User: The target is a bacterial response regulator, with this sequence: MSEQPIDQPNDPSLKQPISIVLIEDNPTDAELTIRALRRGRIGNNIQLLQDGAEALDFLFCRGEYTHRSMRNQPKVILLDLKLPRVSGLEVLRELKSDPRTQMIQLWC

The starting antibody Fv, numbered sequentially along each chain, is: VH: QVQLQESGPGLVKPSETLSLTCSVSGAITLFYFYIWIRQPAGKGLEWIGRFELNVEPAYNPSLRSRVTMSVDTSKNQFSLKLTSVTAADTAVYYCARREKDYGEARGIDYWGQGTLVTVSS VL: DIQMTQSPATLSASVGDRVSITCRASQSISDRLAWYQQKPGKAPKLLIYKASSLQSGVPSRFSGSGSGSEFTLTISSLQPDDFAIYYCQQIYVAHNTFGQGTKVEIK

Folding the sequences together gives this model.
Amino acid sequence: MSEQPIDQPNDPSLKQPISIVLIEDNPTDAELTIRALRRGRIGNNIQLLQDGAEALDFLFCRGEYTHRSMRNQPKVILLDLKLPRVSGLEVLRELKSDPRTQMIQLWC
Amino acid sequence: QVQLQESGPGLVKPSETLSLTCSVSGAITLFYFYIWIRQPAGKGLEWIGRFELNVEPAYNPSLRSRVTMSVDTSKNQFSLKLTSVTAADTAVYYCARREKDYGEARGIDYWGQGTLVTVSS
Amino acid sequence: DIQMTQSPATLSASVGDRVSITCRASQSISDRLAWYQQKPGKAPKLLIYKASSLQSGVPSRFSGSGSGSEFTLTISSLQPDDFAIYYCQQIYVAHNTFGQGTKVEIK
Repeated sequence: MSEQPIDQPNDPSLKQPISIVLIEDNPTDAELTIRALRRGRIGNNIQLLQDGAEALDFLFCRGEYTHRSMRNQPKVILLDLKLPRVSGLEVLRELKSDPRTQMIQLWC
Repeated sequence: QVQLQESGPGLVKPSETLSLTCSVSGAITLFYFYIWIRQPAGKGLEWIGRFELNVEPAYNPSLRSRVTMSVDTSKNQFSLKLTSVTAADTAVYYCARREKDYGEARGIDYWGQGTLVTVSS
Repeated sequence: DIQMTQSPATLSASVGDRVSITCRASQSISDRLAWYQQKPGKAPKLLIYKASSLQSGVPSRFSGSGSGSEFTLTISSLQPDDFAIYYCQQIYVAHNTFGQGTKVEIK
């Protein structure tokens, strides 16, 4: 299968880039953070990930996110280090150990 | 209690575009996947694709070249277009919603009632 | 893509019977499996999620088991309301494929 049509300028994935990925398991904290970001006019396209395993699948285009492209990465990741199951430190380690993701700006 | 309702033409001519809209009684939010599924008469369920806010849609690979999903959050609607239809696209089309909960692996608990689309000359 | 294969295709049973339907995935899907019931002219209804978790409002005679690549839906004592078509679905990877369905019909 060819991926060339997905890379063209009219690809829908290129029209709605993700500015910020927020990794936060607590929905109340996530809501408050999203509202604060919007009040400060920091990024219009915020993606919420509530689980470290989901975050790795999303950022590395695995699992339910195999349709994503490694070219469509966020500018900033806001990472809660205290996540259940897959910790934020494990997420941080994976992101920093891969040259495709190691340059994304991370805020803990 | 969210409710989903499909709307659109029930009859589409071959080679034309099938166009459907799902009206959601609540807001379209980051917390859900919004899904299209179809079922030809007497046959099984076929997943068409899913939408989530701010992320490119995922599509069934066998339909990907012909399918487009879109959203209008101000109207709480999401839509399906399927181009170049044939008789094989005759089916009941469902819109649906699934909670994004990676730890709980939630299934599809909210379905529209379904709408029959017939492709016929 | 992950293929989901159900067996049997049709199951004839009597009220009160214990019945089981199997669903096999072409690769491991962990516990990322849901079961649905569909009656004629109606949308599917979710029964089981995460392989074995019972959806709210679903009678306790329904249960799910399995992990990896083989899963079972069991109805412990079949009721008249349970004659329907049953589908499994994996939600492990994008393109959340359904099984082909199992019709449970009255004997």

Expert: Every structure and binding outcome here is a prediction from a modeled interface, not a measurement.

User: Would heavy Leu30→Asn with heavy Arg98→Gln be worth keeping for binding purposes?

Expert: No, predicted binding declines sharply. Leu30 in CDR-H1 only grazes target Ile34, Ile46 and Gln47, while Arg98 in CDR-H3 forms a salt bridge with Glu64 in a target loop. Neutral glutamine cannot supply that charge, a plausible cause, but the design has no reliable pose to inspect.

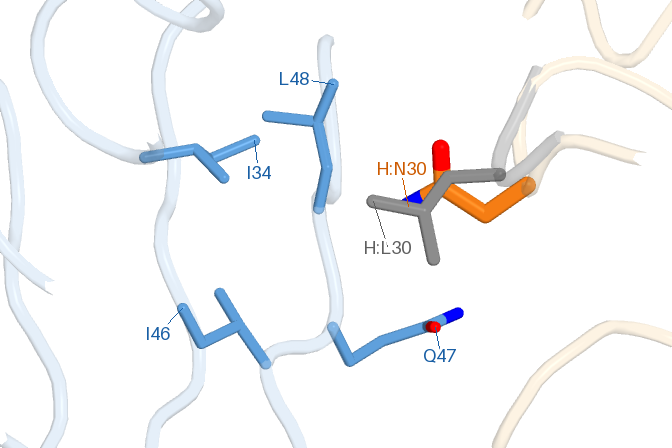
Heavy Leu30→Asn is overlaid on the parent pose near target Ile34, Ile46 and Gln47, with the old side chain gray, the new orange and target residues blue. Dashes in these pictures mark polar contacts in a single prediction; the discussion ignores those that don't recur across predictions.

User: Might heavy Ala58→Tyr with heavy Tyr102→Arg be expected to bind more poorly?

Expert: Yes, poorer binding is expected. Ala58 in CDR-H2 rests against target His67. Tyr102 in CDR-H3 lies against target Asp51, Ala53 and Glu54 and hydrogen-bonds to Asp57. The new contacts are uncertain: tyrosine may crowd the space alanine fits, or arginine may suit this acidic patch in charge but not shape.

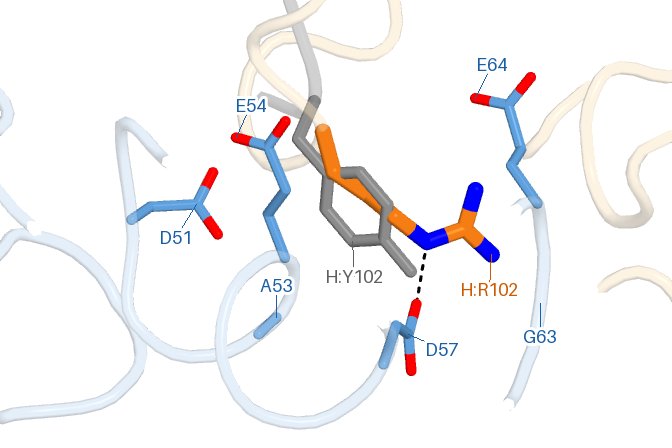
Heavy Tyr102→Arg is shown with target Asp51, Ala53, Glu54 and Asp57.

User: Does heavy Arg50→Thr with heavy Val55→Ile compromise recognition of the target?

Expert: No, predicted recognition is about the same, and the parent sequence stays. In CDR-H2, Ile55 meets target Gln47, Phe58 and Arg68 just as the similarly branched valine does. The short Thr50 gives up arginine's salt bridge and hydrogen bond to target Glu64, and light Asn96 also loses its hydrogen bond there. The contacts do not explain why this costs so little.

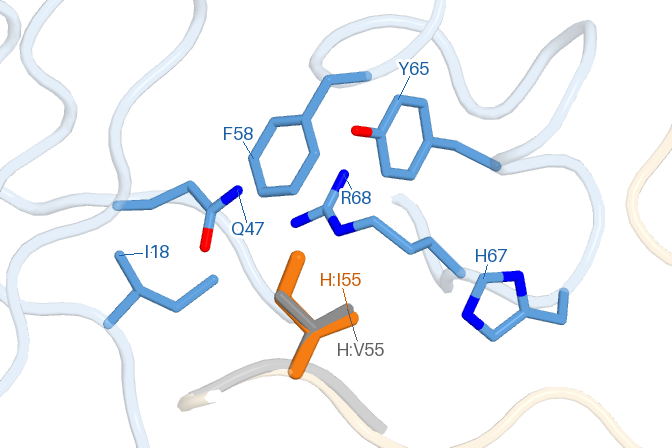
Heavy Val55→Ile is shown with target Gln47, Phe58 and Arg68.

User: Is a design with heavy Arg98→Gly and light Val93→Ser a stronger binder than the parent sequence, or a weaker one?

Expert: A much weaker one, by prediction. Glycine removes the side chain that pairs with target Glu64, while serine shrinks the CDR-L3 residue lying against target Gly63. No dependable pose emerges. This second steep drop without heavy Arg98 suggests its charge matters, though neither design isolates it.

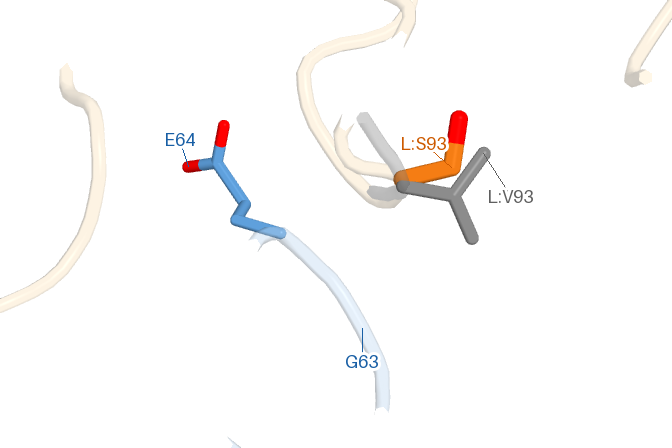
Light Val93→Ser is overlaid on the parent pose near target Gly63 and Glu64.

User: Can you tell me whether heavy Asn54→Asp with heavy Gly103→Glu makes a weaker binder?

Expert: Yes, a weaker binder is predicted. Asn54 in CDR-H2 meets a target strand, touching Asn45 and hydrogen-bonding to the Ile46 backbone. Gly103 in CDR-H3 skims target Asp51 and Arg85. The new arrangement is unresolved, but aspartate lacks asparagine's side-chain hydrogen-bond donor, and glutamate could repel target Asp51.

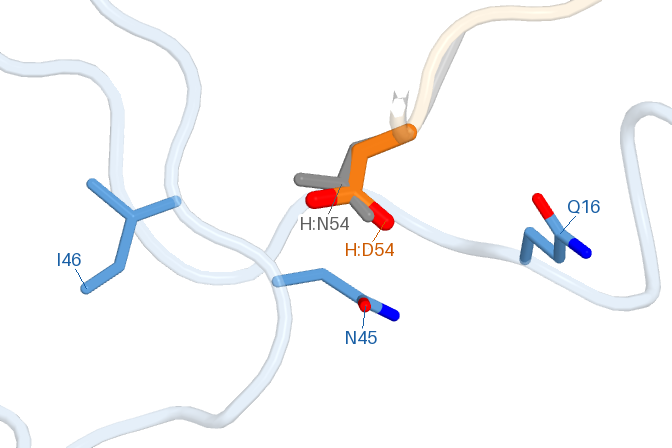
Heavy Asn54→Asp is overlaid on the parent pose near target Asn45 and Ile46.

User: Would light Ile91→Thr with light Tyr92→Leu be worth adopting?

Expert: No, modeled binding falls steeply. Both original CDR-L3 residues brush target Glu64, and Tyr92 also brushes target Gly63. Such faint contacts do not explain the drop, and the design cannot be placed reliably. These side chains may help shape their own loop.

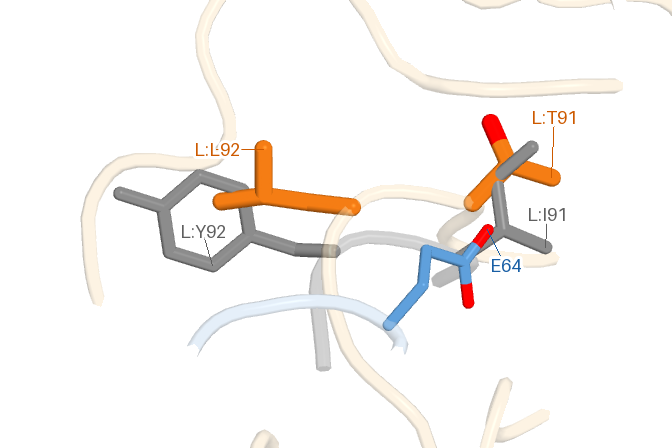
Light Ile91→Thr and Tyr92→Leu are shown with target Glu64.

User: Might heavy Glu52→Asp with heavy Tyr102→Pro bind more poorly?

Expert: No; predicted binding is similar, so the parent sequence stays. In CDR-H2, Glu52 grazes target Gln47 and Tyr65, and the shorter aspartate grazes only Tyr65. Pro102 keeps contact with target Glu54 but loses Asp51, Ala53 and the hydrogen bond to Asp57. Tyrosine's wider contacts therefore seem dispensable in this setting.

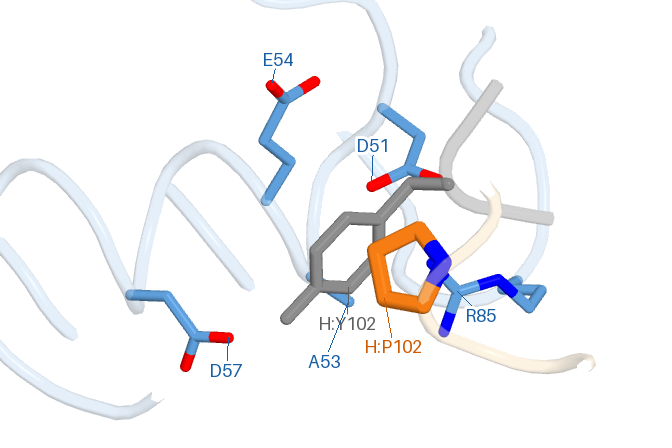
Heavy Tyr102→Pro is shown with target Asp51, Ala53, Glu54 and Asp57.

User: Does heavy Phe31→Trp with heavy Ala58→Ile compromise recognition?

Expert: Yes, recognition is predicted to suffer. Phe31 in CDR-H1 makes a hydrophobic contact with target Leu48, and Ala58 sits against target His67. Both substitutions add bulk, so crowding is plausible, although there is no trustworthy pose to show where.

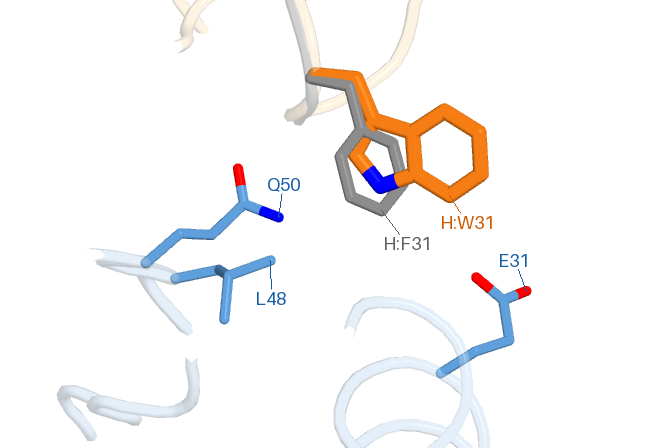
Heavy Phe31→Trp is overlaid on the parent pose near target Glu31, Leu48 and Gln50.

User: Which better describes light Tyr92→His with light Val93→Asn: stronger than the parent sequence, or weaker?

Expert: Stronger, by prediction, and both substitutions carry forward. His92 keeps tyrosine's faint contact with target Gly63 and Glu64. Asn93 trades valine's packing against Gly63 for glancing contact with target Gly63, Glu64 and Thr66.

Elsewhere, heavy Lys100 gains a salt bridge with target Glu54, and heavy Tyr102 settles against target Glu64 and hydrogen-bonds to its backbone, while light Asn96 loses its bond to that residue. The benefit may thus be indirect, through a better-seated CDR-H3.

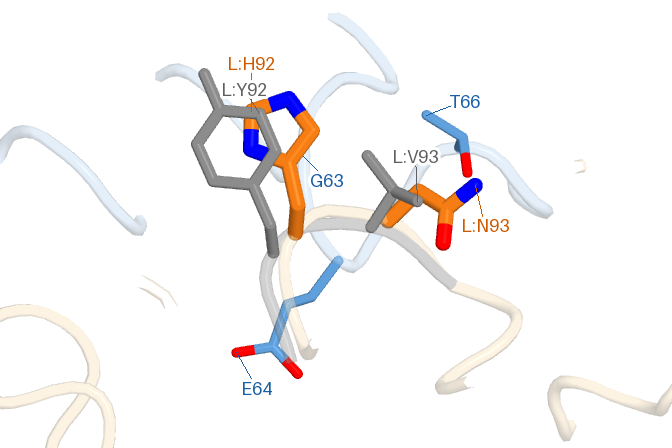
Light Tyr92→His and Val93→Asn are shown with target Gly63, Glu64 and Thr66.

User: I wonder whether heavy Leu53→Phe with light Arg32→Pro makes a weaker binder.

Expert: Yes, a far weaker one is predicted. In the parent sequence, Leu53 in CDR-H2 hardly reaches target Gln47, while Arg32 in CDR-L1 forms a salt bridge with target Glu64. Proline removes that charge and may distort the loop. With no settled pose, the larger phenylalanine could also be responsible.

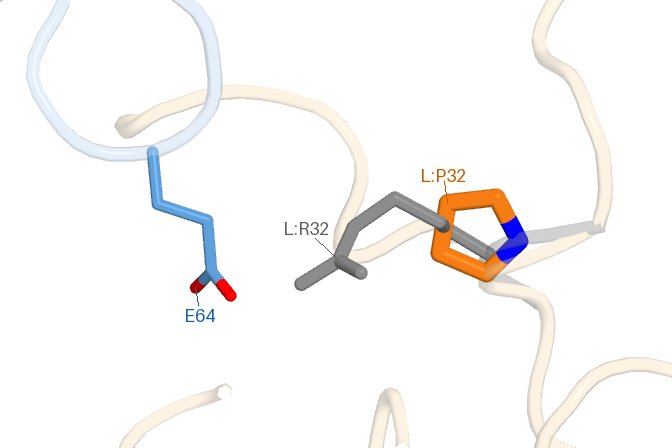
Light Arg32→Pro is overlaid on the parent pose near target Glu64.

User: Would heavy Gly103→Ser with light Asn93→Ile be worth keeping?

Expert: No, predicted binding declines. Ser103 retains glycine's backbone hydrogen bond to target Asp51 and adds packing against target Arg85. Ile93 skims the same residues as asparagine, and light His92 gains a backbone hydrogen bond with target Glu64. However, heavy Leu30 and Phe31 lose their packing against target Leu48 and Gln50, respectively, and heavy Lys100 loses its salt bridge with target Glu54. Those losses apparently outweigh the gains.

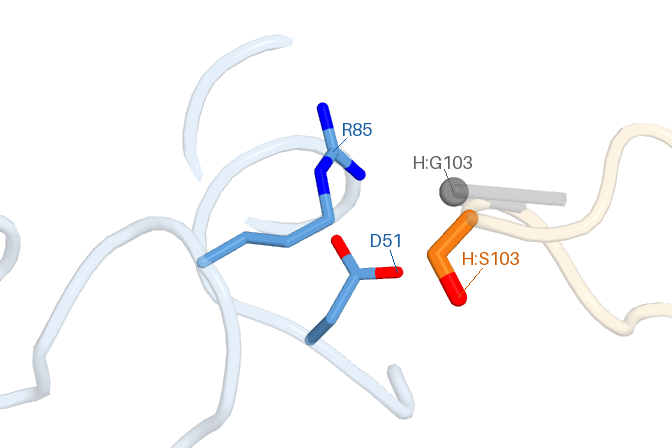
Heavy Gly103→Ser is shown with target Asp51 and Arg85.

User: Might heavy Glu52→Gln with heavy Lys100→Arg bind more poorly?

Expert: No; it is expected to bind better, and it becomes the parent sequence. Gln52 exchanges glutamate's hydrogen bond to target Gln47 for hydrogen bonding and packing with target Tyr65. In CDR-H3, Arg100 preserves lysine's salt bridge with target Glu54 and hydrogen bond to the target Leu48 backbone. Heavy Phe31 loses contact with target Gln50.

A neutral amide may suit this acid-rich surface, and arginine offers more hydrogen-bond donors than lysine. Either could contribute.

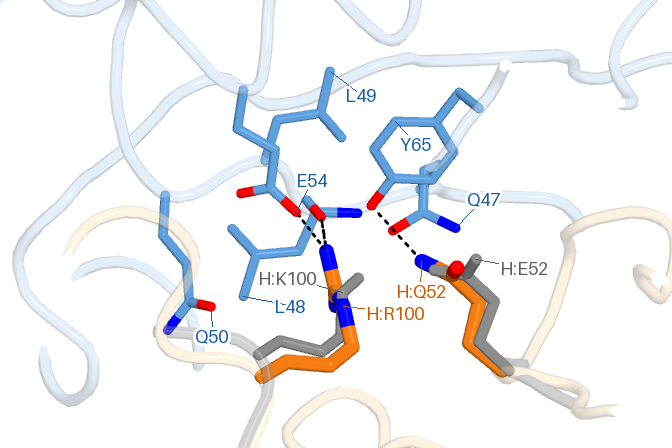
Heavy Glu52→Gln and Lys100→Arg are shown with target Gln47, Leu48, Glu54 and Tyr65.

User: Does heavy Phe31→Gln with heavy Gly103→Asp compromise recognition?

Expert: Yes, predicted recognition is severely compromised. Glutamine removes the ring lying against target Pro27 and Leu48, while aspartate puts a negative charge where glycine skims target Asp51 and Arg85. Lost hydrophobic packing and repulsion from Asp51 are both plausible, but the design's placement is too uncertain to tell.

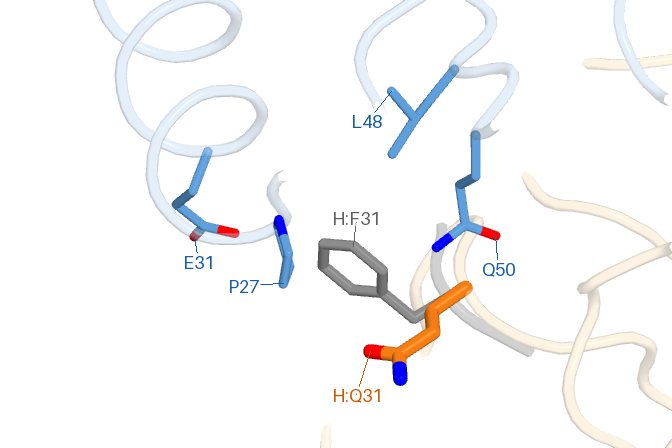
Heavy Phe31→Gln is overlaid on the parent pose near target Pro27 and Leu48.

User: Is heavy Val55→Ala with heavy Glu56→Lys stronger than the parent sequence, or weaker?

Expert: Weaker, as modeled. Ala55 loses valine's packing against target Phe58 and only brushes target Gln47. Its CDR-H2 neighbor Lys56 keeps the backbone hydrogen bond to target His67, but reversing the charge removes the salt bridge with target Arg68. Heavy Gln52 also loses its hold on target Tyr65, suggesting a wider loosening of the loop.

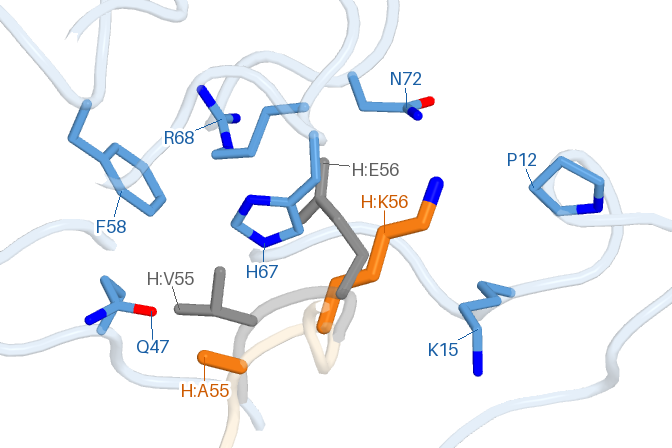
Heavy Val55→Ala and Glu56→Lys are shown with target Gln47, Phe58, His67 and Arg68.

User: Can you tell me whether heavy Phe31→Tyr with light Ile91→Leu makes a weaker binder?

Expert: Not weaker; it is predicted to be stronger, and both substitutions join the parent sequence. Tyr31 keeps a ring against target Leu48, though no longer against Pro27. Leu91, like isoleucine, only grazes target Glu64, but light Asn96 regains its hydrogen bond to that residue. A subtle adjustment of CDR-L3 may help, although neither substitution can be credited alone.

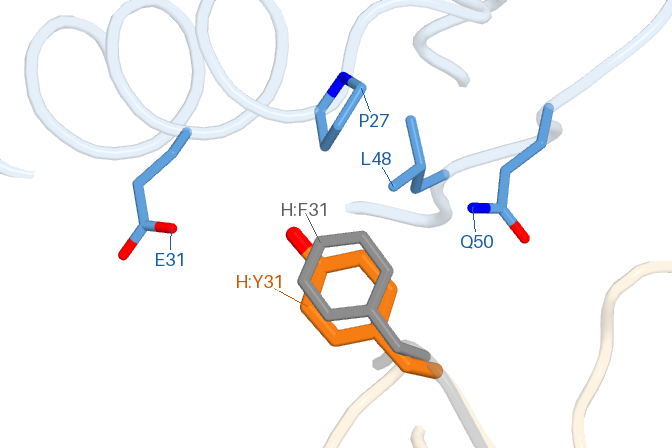
Heavy Phe31→Tyr is shown with target Pro27, Glu31, Leu48 and Gln50.

User: Would heavy Tyr102→Asn with heavy Gly103→Trp be worth adopting?

Expert: No, computed binding declines greatly. In the parent sequence, Tyr102 spans target Ala53, Glu54, Asp57, Glu64 and Tyr65, and the Gly103 backbone hydrogen-bonds to target Asp51. The design yields no reliable pose. Since proline is tolerated at 102 in an earlier design, bulky tryptophan replacing flexible glycine is a reasonable suspect, though tyrosine's contacts are now broader and may matter more.

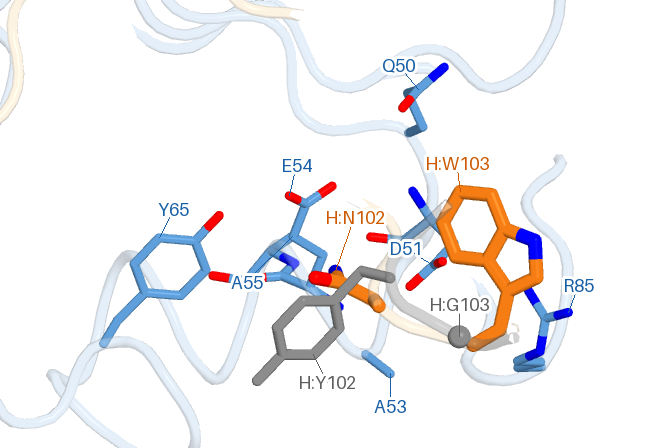
Heavy Tyr102→Asn and Gly103→Trp are overlaid on the parent pose near target Asp51, Glu54, Tyr65 and Arg85.

User: Which design is best overall?

Expert: The one combining heavy Phe31→Tyr, Glu52→Gln and Lys100→Arg with light Ile91→Leu, Tyr92→His and Val93→Asn. It is predicted to bind far better than the start, with moderate confidence in its modeled interface.

Its sequence is: VH: QVQLQESGPGLVKPSETLSLTCSVSGAITLYYFYIWIRQPAGKGLEWIGRFQLNVEPAYNPSLRSRVTMSVDTSKNQFSLKLTSVTAADTAVYYCARRERDYGEARGIDYWGQGTLVTVSS VL: DIQMTQSPATLSASVGDRVSITCRASQSISDRLAWYQQKPGKAPKLLIYKASSLQSGVPSRFSGSGSGSEFTLTISSLQPDDFAIYYCQQLHNAHNTFGQGTKVEIK

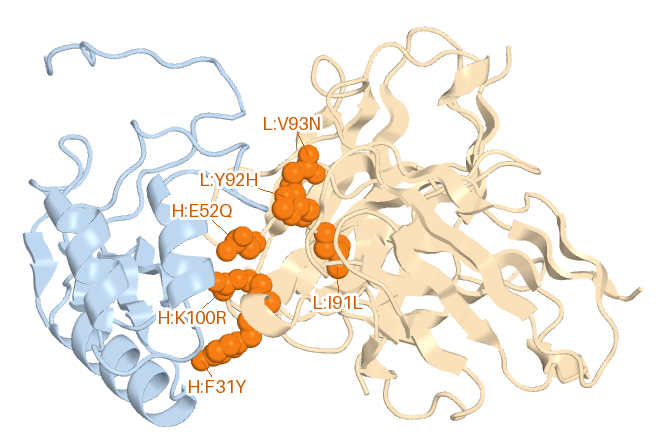
The final complex shows the target in pale blue and the binder in pale orange, with side chains that differ from the start as orange spheres.

User: What does this target want from a binder?

Expert: The predictions favor complementary charges. Target Glu64 is surrounded by heavy Arg50, heavy Arg98 and light Arg32, of which Arg50 appears replaceable. Heavy Arg100 pairs with target Glu54, and heavy Glu56 and Glu104 pair with target Arg68 and Arg85.

On the heavy chain, they also favor a phenylalanine-sized ring at 31 against target Leu48, neutral amides at 52 and 54, a branched hydrophobic residue at 55 against target Phe58, alanine at 58 and glycine at 103. Tyrosine at 102 makes broad contacts, though proline can be tolerated. On the light chain, they favor leucine or isoleucine at 91 and histidine with asparagine at 92 and 93, perhaps for their effect on neighboring contacts.

They disfavor removing the charge of heavy Arg98 or light Arg32, reversing that of heavy Glu56, shrinking heavy Val55, and enlarging heavy Ala58 or Gly103. Because every design changes two residues together, each single-position preference remains an inference.